The target is a bacterial plasmid maintenance system killer protein.

Target sequence: MDESQFAHKGLYWFYASGSLKGIQPGHEAKLRRILSALDAAHEPRDLALPGFKLHRLQGDMVGFWAMTVNKNWRVIFRFKDGNICDINYIDYN

Starting nanobody, numbered sequentially along the chain: QVQLQESGGGLVQAGGSLRLSCAASGSISDIDMVTWYRQAPGKQREWVATMYRSGSTNYASSVEGRFTLSRDNAKNTVYLQMNSLKPEDTAVYYCNLIGGNKLYWGQGTQVTVSS

Folding the sequences together gives this model.
């Protein structure tokens, strides 16, 4: 994945260089698993792995998918032409 | 404790072939996906190909049609057959494994493709 696919700069730098500046303490291991899965995904079912709790978002975020990091924290994204885009890392509370 | 070992790297001429192996040691109750990455000097790590538990596969567009994943379940080993190699395929190749809610990395194997 490249920088243009990310809406969240801190998550991109964690992905690309391992920088912790943009991520919450204790999320490192889960975020590495999520990001490795996003690298390989061409369709939503590729992300239906145990513990990710993949689901669609509704309302203002229709068209987004979400994967659980911890409690209220999510990685959200869209698919466009078999590619992941608009990757963001948000607190849903 | 699971350990991953890559092998099969080396020097090859452009147009040649190599087969990389990713062997897991120890016990993994469930393997969800096995992925190959590569990293050339001074560049970001690049996703190459993934095999899922079902046996389905996804490939990066830069290698699709040239690289093929296969699996030997008895040996707990995944292979990356690399055909029609190009100088731009030169990199350290790493295997990565998601299983048992953990992420495992190998140490890498060097692939060098001369023009």
């Amino acid at each position: 994945m490249d920088e243009s696919q990310f809406a969240h700069k801190g998550l991109y730098w964690f992905y690309a260089s391992g920088s912790l500046k943009g991520i919450q303490p204790g999320h490192e291991a889960k975020l590495r698993r999520i990001l490795s899965a996003l690298d390989a995904a061409h369709e939503p079912r590729d992300l239906a792995l145990p513990g990710f709790k993949l689901h669609r978002l509704q309302g203002d975020m229709v068209g987004f998918w979400a994967m659980t990091v911890n409690k209220n924290w999510r990685v959200i994204f869209r698919f466009k032409d078999g590619n992941i885009c608009d990757i963001n890392y948000i607190d849903y509370n | 404790q699971v350990q991953l070992q890559e092998s099969g790297g080396g020097l090859v001429q452009a147009g040649g072939s190599l087969r990389l192996s990713c062997a897991a040691s120890g016990s993994i109750s469930d393997i969800d996906m096995v992925t190959w990455y590569r990293q050339a000097p001074g560049k970001q790590r690049e996703w190459v190909a993934t095999m899922y538990r079902s046996g389905s596969t996804n490939y990066a567009s830069s290698v699709e049609g040239r690289f093929t994943l296969s699996r030997d379940n008895a040996k707990n080993t995944v292979y990356l057959q690399m055909n029609s190699l190009k100088p731009e395929d030169t990199a350290v190749y790493y295997c990565n494994l998601i299983g048992g809610n953990k992420l495992y990395w190998g140490q890498g194997t060097q692939v060098t493709v001369s023009s």

All structures and effects on binding described here are computed, reflecting how a structure prediction model judges the interface, and none is measured.

## Y52L and L103F

Replacing the binder's Y52 with leucine and L103 with phenylalanine is expected to reduce affinity sharply. In the starting design, Y52 in CDR2 hydrogen-bonds to the target's A40 backbone and rests against D46, while L103 in CDR3 lies against target R32. The variant cannot be placed reliably. Leucine cannot make that hydrogen bond, but either replacement could be responsible.

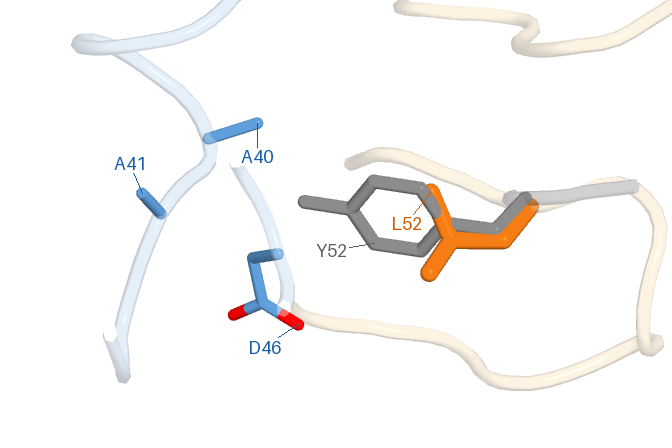
Y52L overlaid on the earlier pose near target A40, A41 and D46, with the old side chain gray, the new one orange and target residues blue. In every panel, a dashed line is a polar contact in that particular model; the description keeps to bonds found in a majority of the models.

## T50F and N101S

With T50F and N101S, predicted affinity falls steeply. Binder T50 sits against target A40, and the backbone of binder N101 hydrogen-bonds to target R33. No dependable complex emerges. Serine retains the backbone groups, so crowding by the phenyl ring is a plausible, unproven cause.

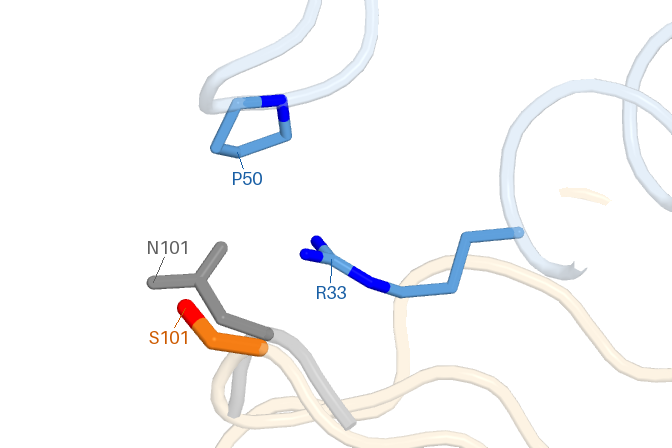
N101S overlaid on the earlier pose near target R33 and P50.

## V34L and N58D

The calculation strongly disfavors V34L with N58D. Binder V34 has no persistent target contact, whereas N58 lies against target H42 and hydrogen-bonds to H42, D46 and the A40 backbone. The variant's placement is uncertain. Aspartate lacks asparagine's donor group and would probably repel D46.

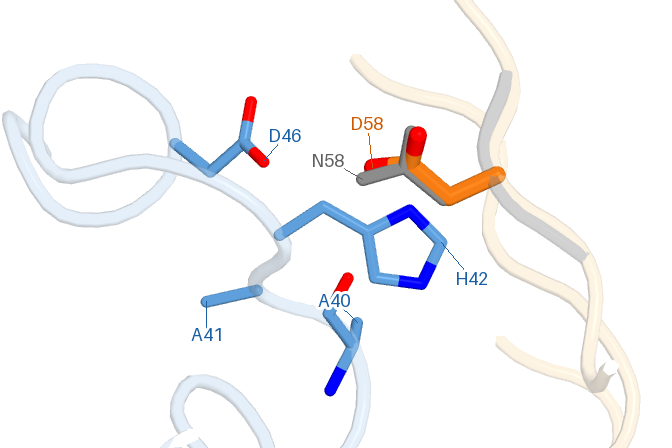
N58D overlaid on the earlier pose near target A40, A41, H42 and D46.

## M33Q and N58D

Pairing M33Q with N58D also ranks far worse, again without a reliable complex. Glutamine makes the binder's CDR1 contact with target A37 more polar. The recurrence of N58D casts suspicion on the aspartate without clearing M33Q.

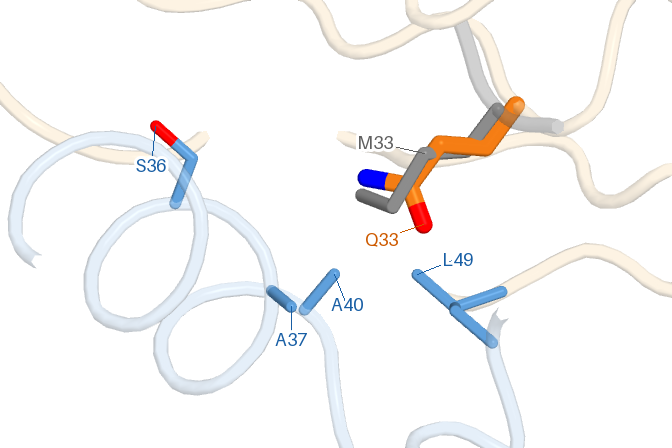
M33Q overlaid on the earlier pose near target S36, A37, A40 and L49.

## N58L and Y59V

Together, N58L and Y59V are predicted to be highly deleterious. Binder Y59 only grazes target H42, but leucine at 58 cannot reproduce asparagine's hydrogen bonds. That loss may explain why the variant finds no convincing position.

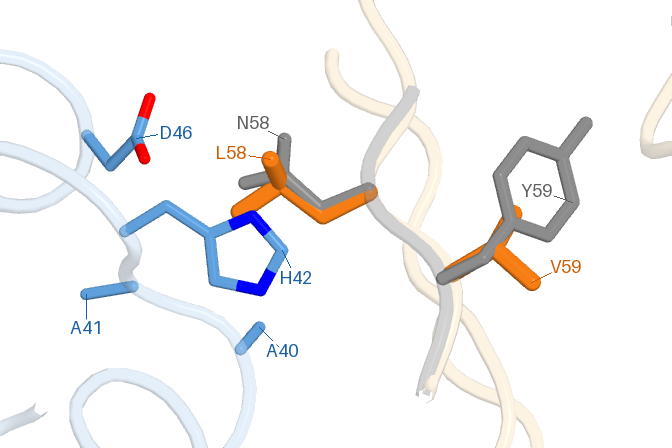
N58L and Y59V overlaid on the earlier pose near target A40, A41, H42 and D46.

## N58R and L103M

The combination of N58R and L103M is expected to enhance affinity. Binder R58 stays against target H42 and exchanges asparagine's hydrogen bonds for salt bridges with E43 and D46, a natural match for a long, positive side chain. Binder M103 reaches target R33 as well as R32, and framework W47 gains contact with H42. The credit cannot be divided, and both replacements enter the working design.

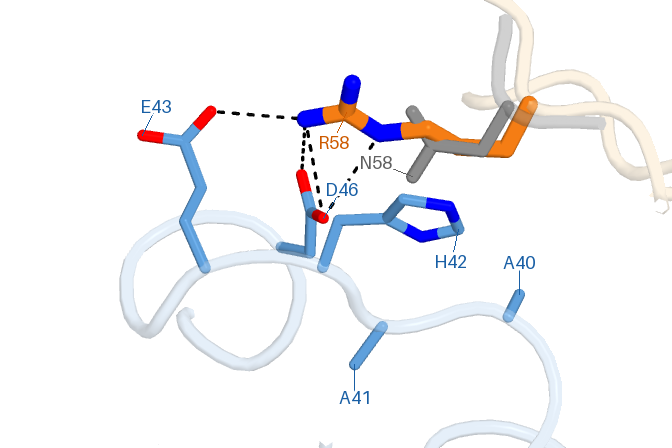
N58R beside target A40, A41, H42, E43 and D46.

## I31A and V34L

Predicted affinity rises markedly with I31A and V34L, and both are kept. Neither CDR1 position consistently touches the target before or after, so contacts do not explain the gain. An effect on the loop's shape is possible. V34L evidently can be accommodated, which points further to N58D in their earlier pairing.

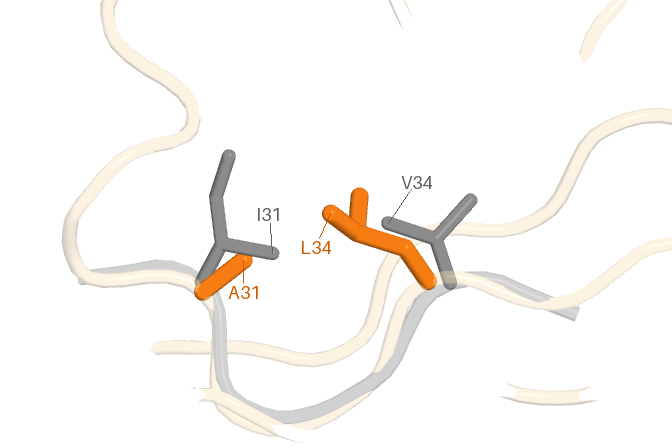
I31A and V34L, with no target residue close enough to draw.

## D32Y and R58N

D32Y with R58N ranks far below the working design. Binder D32 had rested against target P50, and R58 had paired with target E43 and D46. The variant has no trustworthy pose, perhaps because those salt bridges disappear or because tyrosine crowds P50.

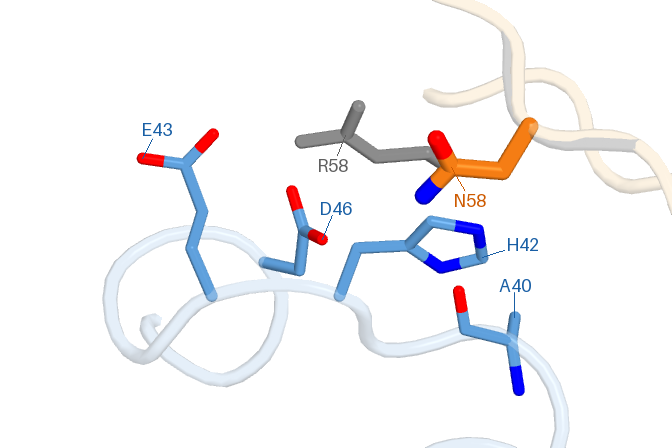
R58N overlaid on the earlier pose near target A40, H42, E43 and D46.

## Y59L and K102Y

A large loss of affinity is predicted for Y59L with K102Y. Binder position 59 loses its marginal contact with target H42, and Y102 merely brushes target R33, as lysine did.

Other contacts shift more. Binder Y37 loses its hydrogen bonds to the target's S36 and D39 side chains and bonds to the S36 backbone instead. Binder D32 moves from target P50 to L49, and Y52 regains a hydrogen bond to the A40 backbone. The rearrangement around Y37 may account for the loss.

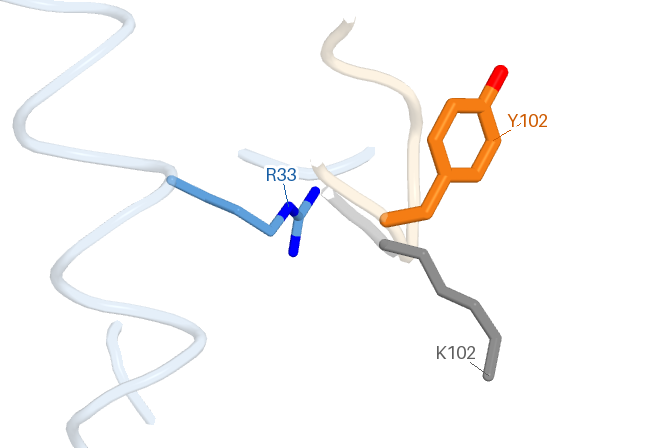
K102Y beside target R33.

## R58N and G100N

R58N combined with G100N is strongly disfavored by the calculation. The binder adopts a different pose, with N58 just reaching target K80, away from H42, E43 and D46. Binder position 100 has no lasting contact in either form. Losing the salt bridges may release the original pose, although replacing a flexible glycine could also alter CDR3.

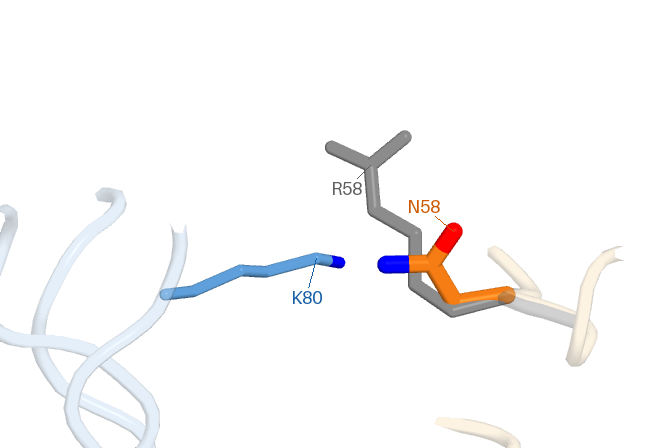
R58N near target K80, with the old binder overlaid on the new pose.

## I98Q and N101Q

I98Q and N101Q are predicted to be beneficial, and both join the working design. Binder I98 simply lay against target R33. Glutamine preserves that contact and adds hydrogen bonds to the arginine's side chain and backbone, while binder Q101 keeps its own backbone bond to R33. The new bonds make Q98 the likelier contributor, though it is not tested alone.

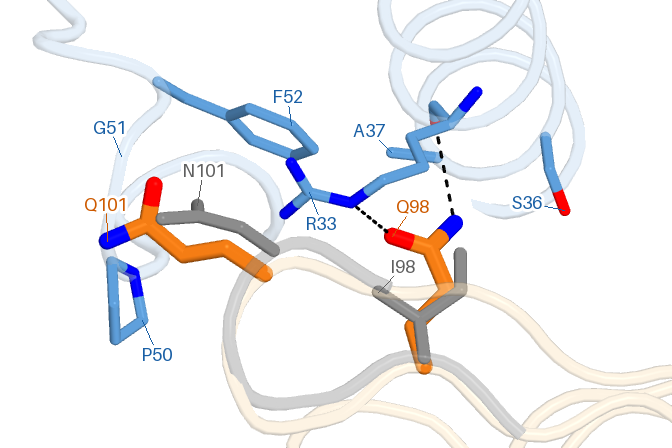
I98Q and N101Q near target R33, S36, A37, P50, G51 and F52.

## Y52E and K102Y

Predicted affinity drops substantially with Y52E and K102Y, and the binder's placement becomes unreliable. Glutamate puts a negative charge where the tyrosine lay against target D46, suggesting repulsion. However, K102Y, on the fringe of target R33, has already appeared in an unfavorable variant.

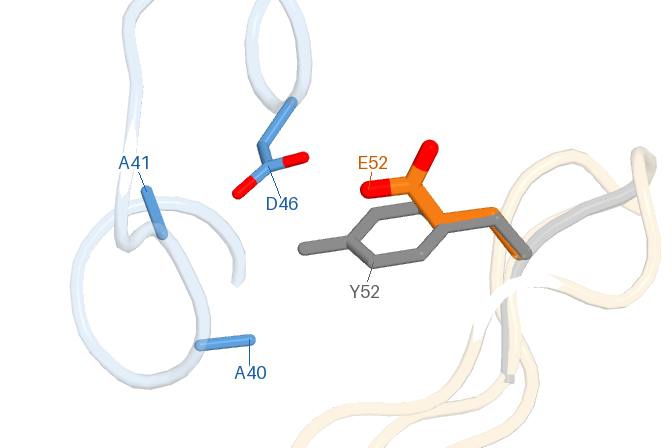
Y52E overlaid on the earlier pose near target A40, A41 and D46.

## D32L and Y52D

The variant carrying D32L and Y52D ranks much worse. No credible complex shows whether leucine preserves the contact with target P50. Aspartate at binder position 52 again removes the ring and brings like charge toward target D46, either of which could be costly.

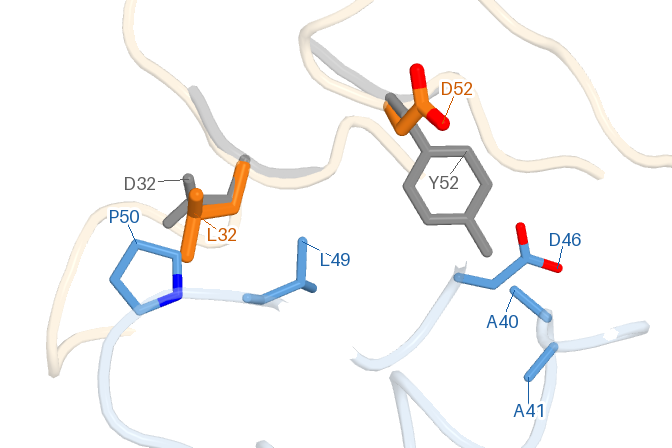
Y52D and D32L overlaid on the earlier pose near target A40, A41, D46, L49 and P50.

## R58D and Q98I

R58D and Q98I are expected to reduce affinity greatly, leaving the pose unresolved. Aspartate reverses the charge facing target E43 and D46, and isoleucine forfeits the side-chain hydrogen bonding to target R33. Because earlier working designs accommodate I98, charge reversal is the stronger suspect.

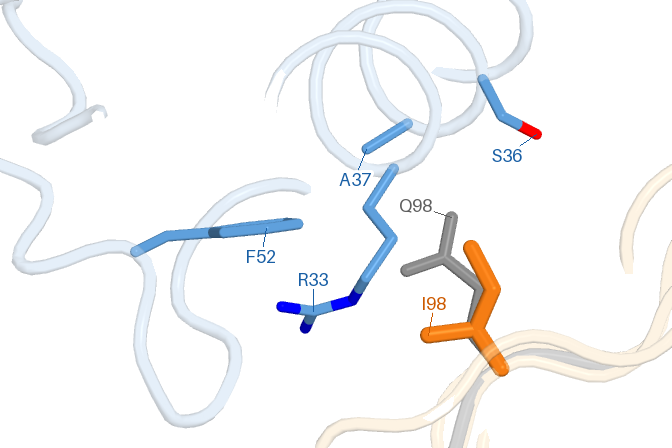
Q98I overlaid on the earlier pose near target R33, S36, A37 and F52.

## Y59T and K102E

Y59T with K102E is predicted to be roughly neutral, and the working design is unchanged. Binder T59 gives up a faint contact with target H42. E102 stays at the margin of target R33, so opposite charges bring no evident reward. Neither original side chain seems essential, which leaves the large loss with Y59L and K102Y only partly explained.

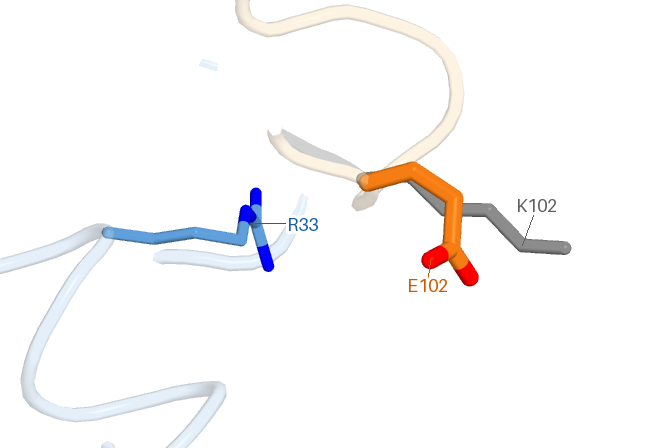
K102E beside target R33.

## R58N and Q101N

Restoring both asparagines through R58N and Q101N ranks far worse. The binder relocates, and N58 hydrogen-bonds to target K80 instead of engaging H42, E43 and D46. Binder N101 leaves target R33, rests against W73, and hydrogen-bonds to H8 and the backbones of Y89 and D91. These new contacts apparently cannot compensate. Since an earlier working design holds its pose with N101, R58N is the likelier cause.

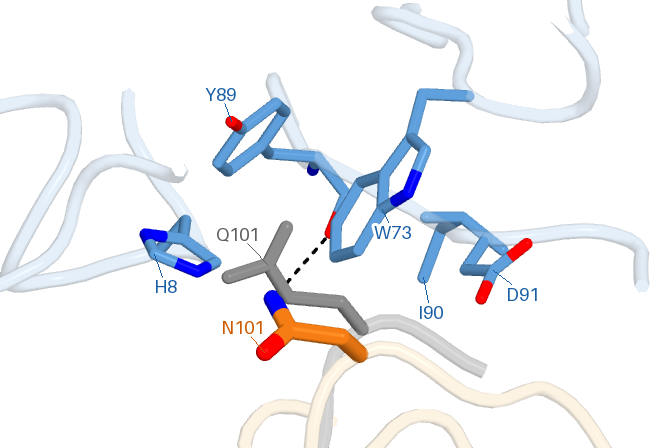
Q101N near target H8, W73, Y89, I90 and D91, with the old binder overlaid on the new pose.

## T50V and R58L

The calculation heavily disfavors T50V with R58L and yields no firm placement. Valine is close in size to the threonine facing target A40 but lacks its hydroxyl. Leucine cannot form salt bridges with target E43 and D46, probably the greater disturbance.

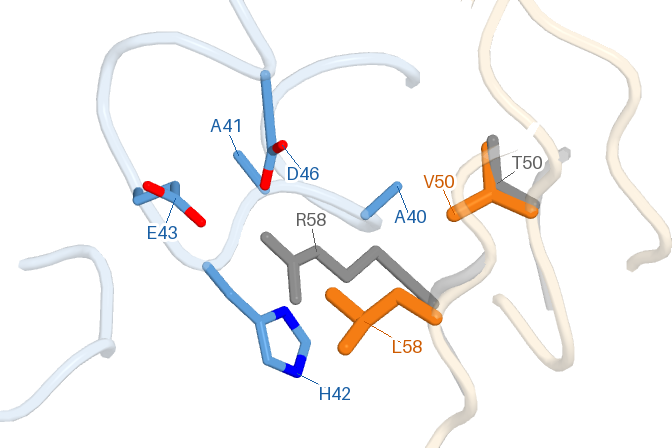
R58L and T50V overlaid on the earlier pose near target A40, A41, H42, E43 and D46.

## D32N and Y52F

D32N and Y52F are predicted to be severely deleterious. The binder loses a charge beside target P50 and a hydroxyl from the ring against target D46, and no reliable complex remains. The earlier contacts do not explain so large an effect from such conservative replacements.

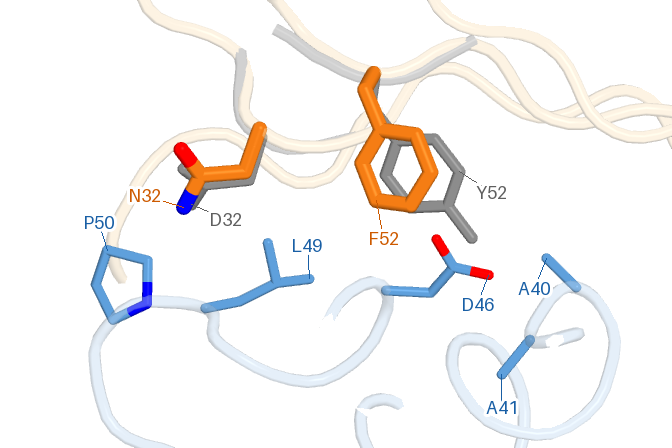
Y52F and D32N overlaid on the earlier pose near target A40, A41, D46, L49 and P50.

## The resulting design

The best design carries I31A, V34L, N58R, I98Q, N101Q and L103M. It ranks far above the starting nanobody, and its interface is predicted with confidence.

Final sequence: QVQLQESGGGLVQAGGSLRLSCAASGSISDADMLTWYRQAPGKQREWVATMYRSGSTRYASSVEGRFTLSRDNAKNTVYLQMNSLKPEDTAVYYCNLQGGQKMYWGQGTQVTVSS

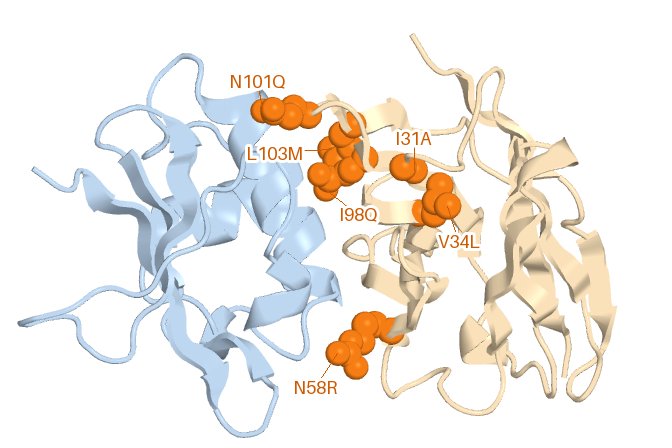
The final complex, with the target pale blue, the binder pale orange and side chains that differ from the start as orange spheres.

## What the target asks of a binder

The predictions favor a long, positive side chain at binder position 58, where arginine lies against target H42 and pairs with E43 and D46. Around target R32 and R33, they favor glutamine's hydrogen bonding at 98, a backbone bond from 101 and flexible methionine at 103. A31 and L34 are favored as a pair despite making no steady contact.

Between these regions, binder M33 covers target A37 and L49, W47 meets D39, A40 and H42, and small T50 fits against A40. Binder Y37 hydrogen-bonds to target S36 and D39. Neither it nor W47 is ever varied.

The calculations argue for retaining binder D32, M33, T50 and Y52, although every replacement there comes with a second change. Positions 59 and 102 tolerate the polar pair threonine and glutamate, but not leucine and tyrosine. Above all, the predictions disfavor acidic residues at 52 or 58, facing the target's own acids, and any variant that gives up R58.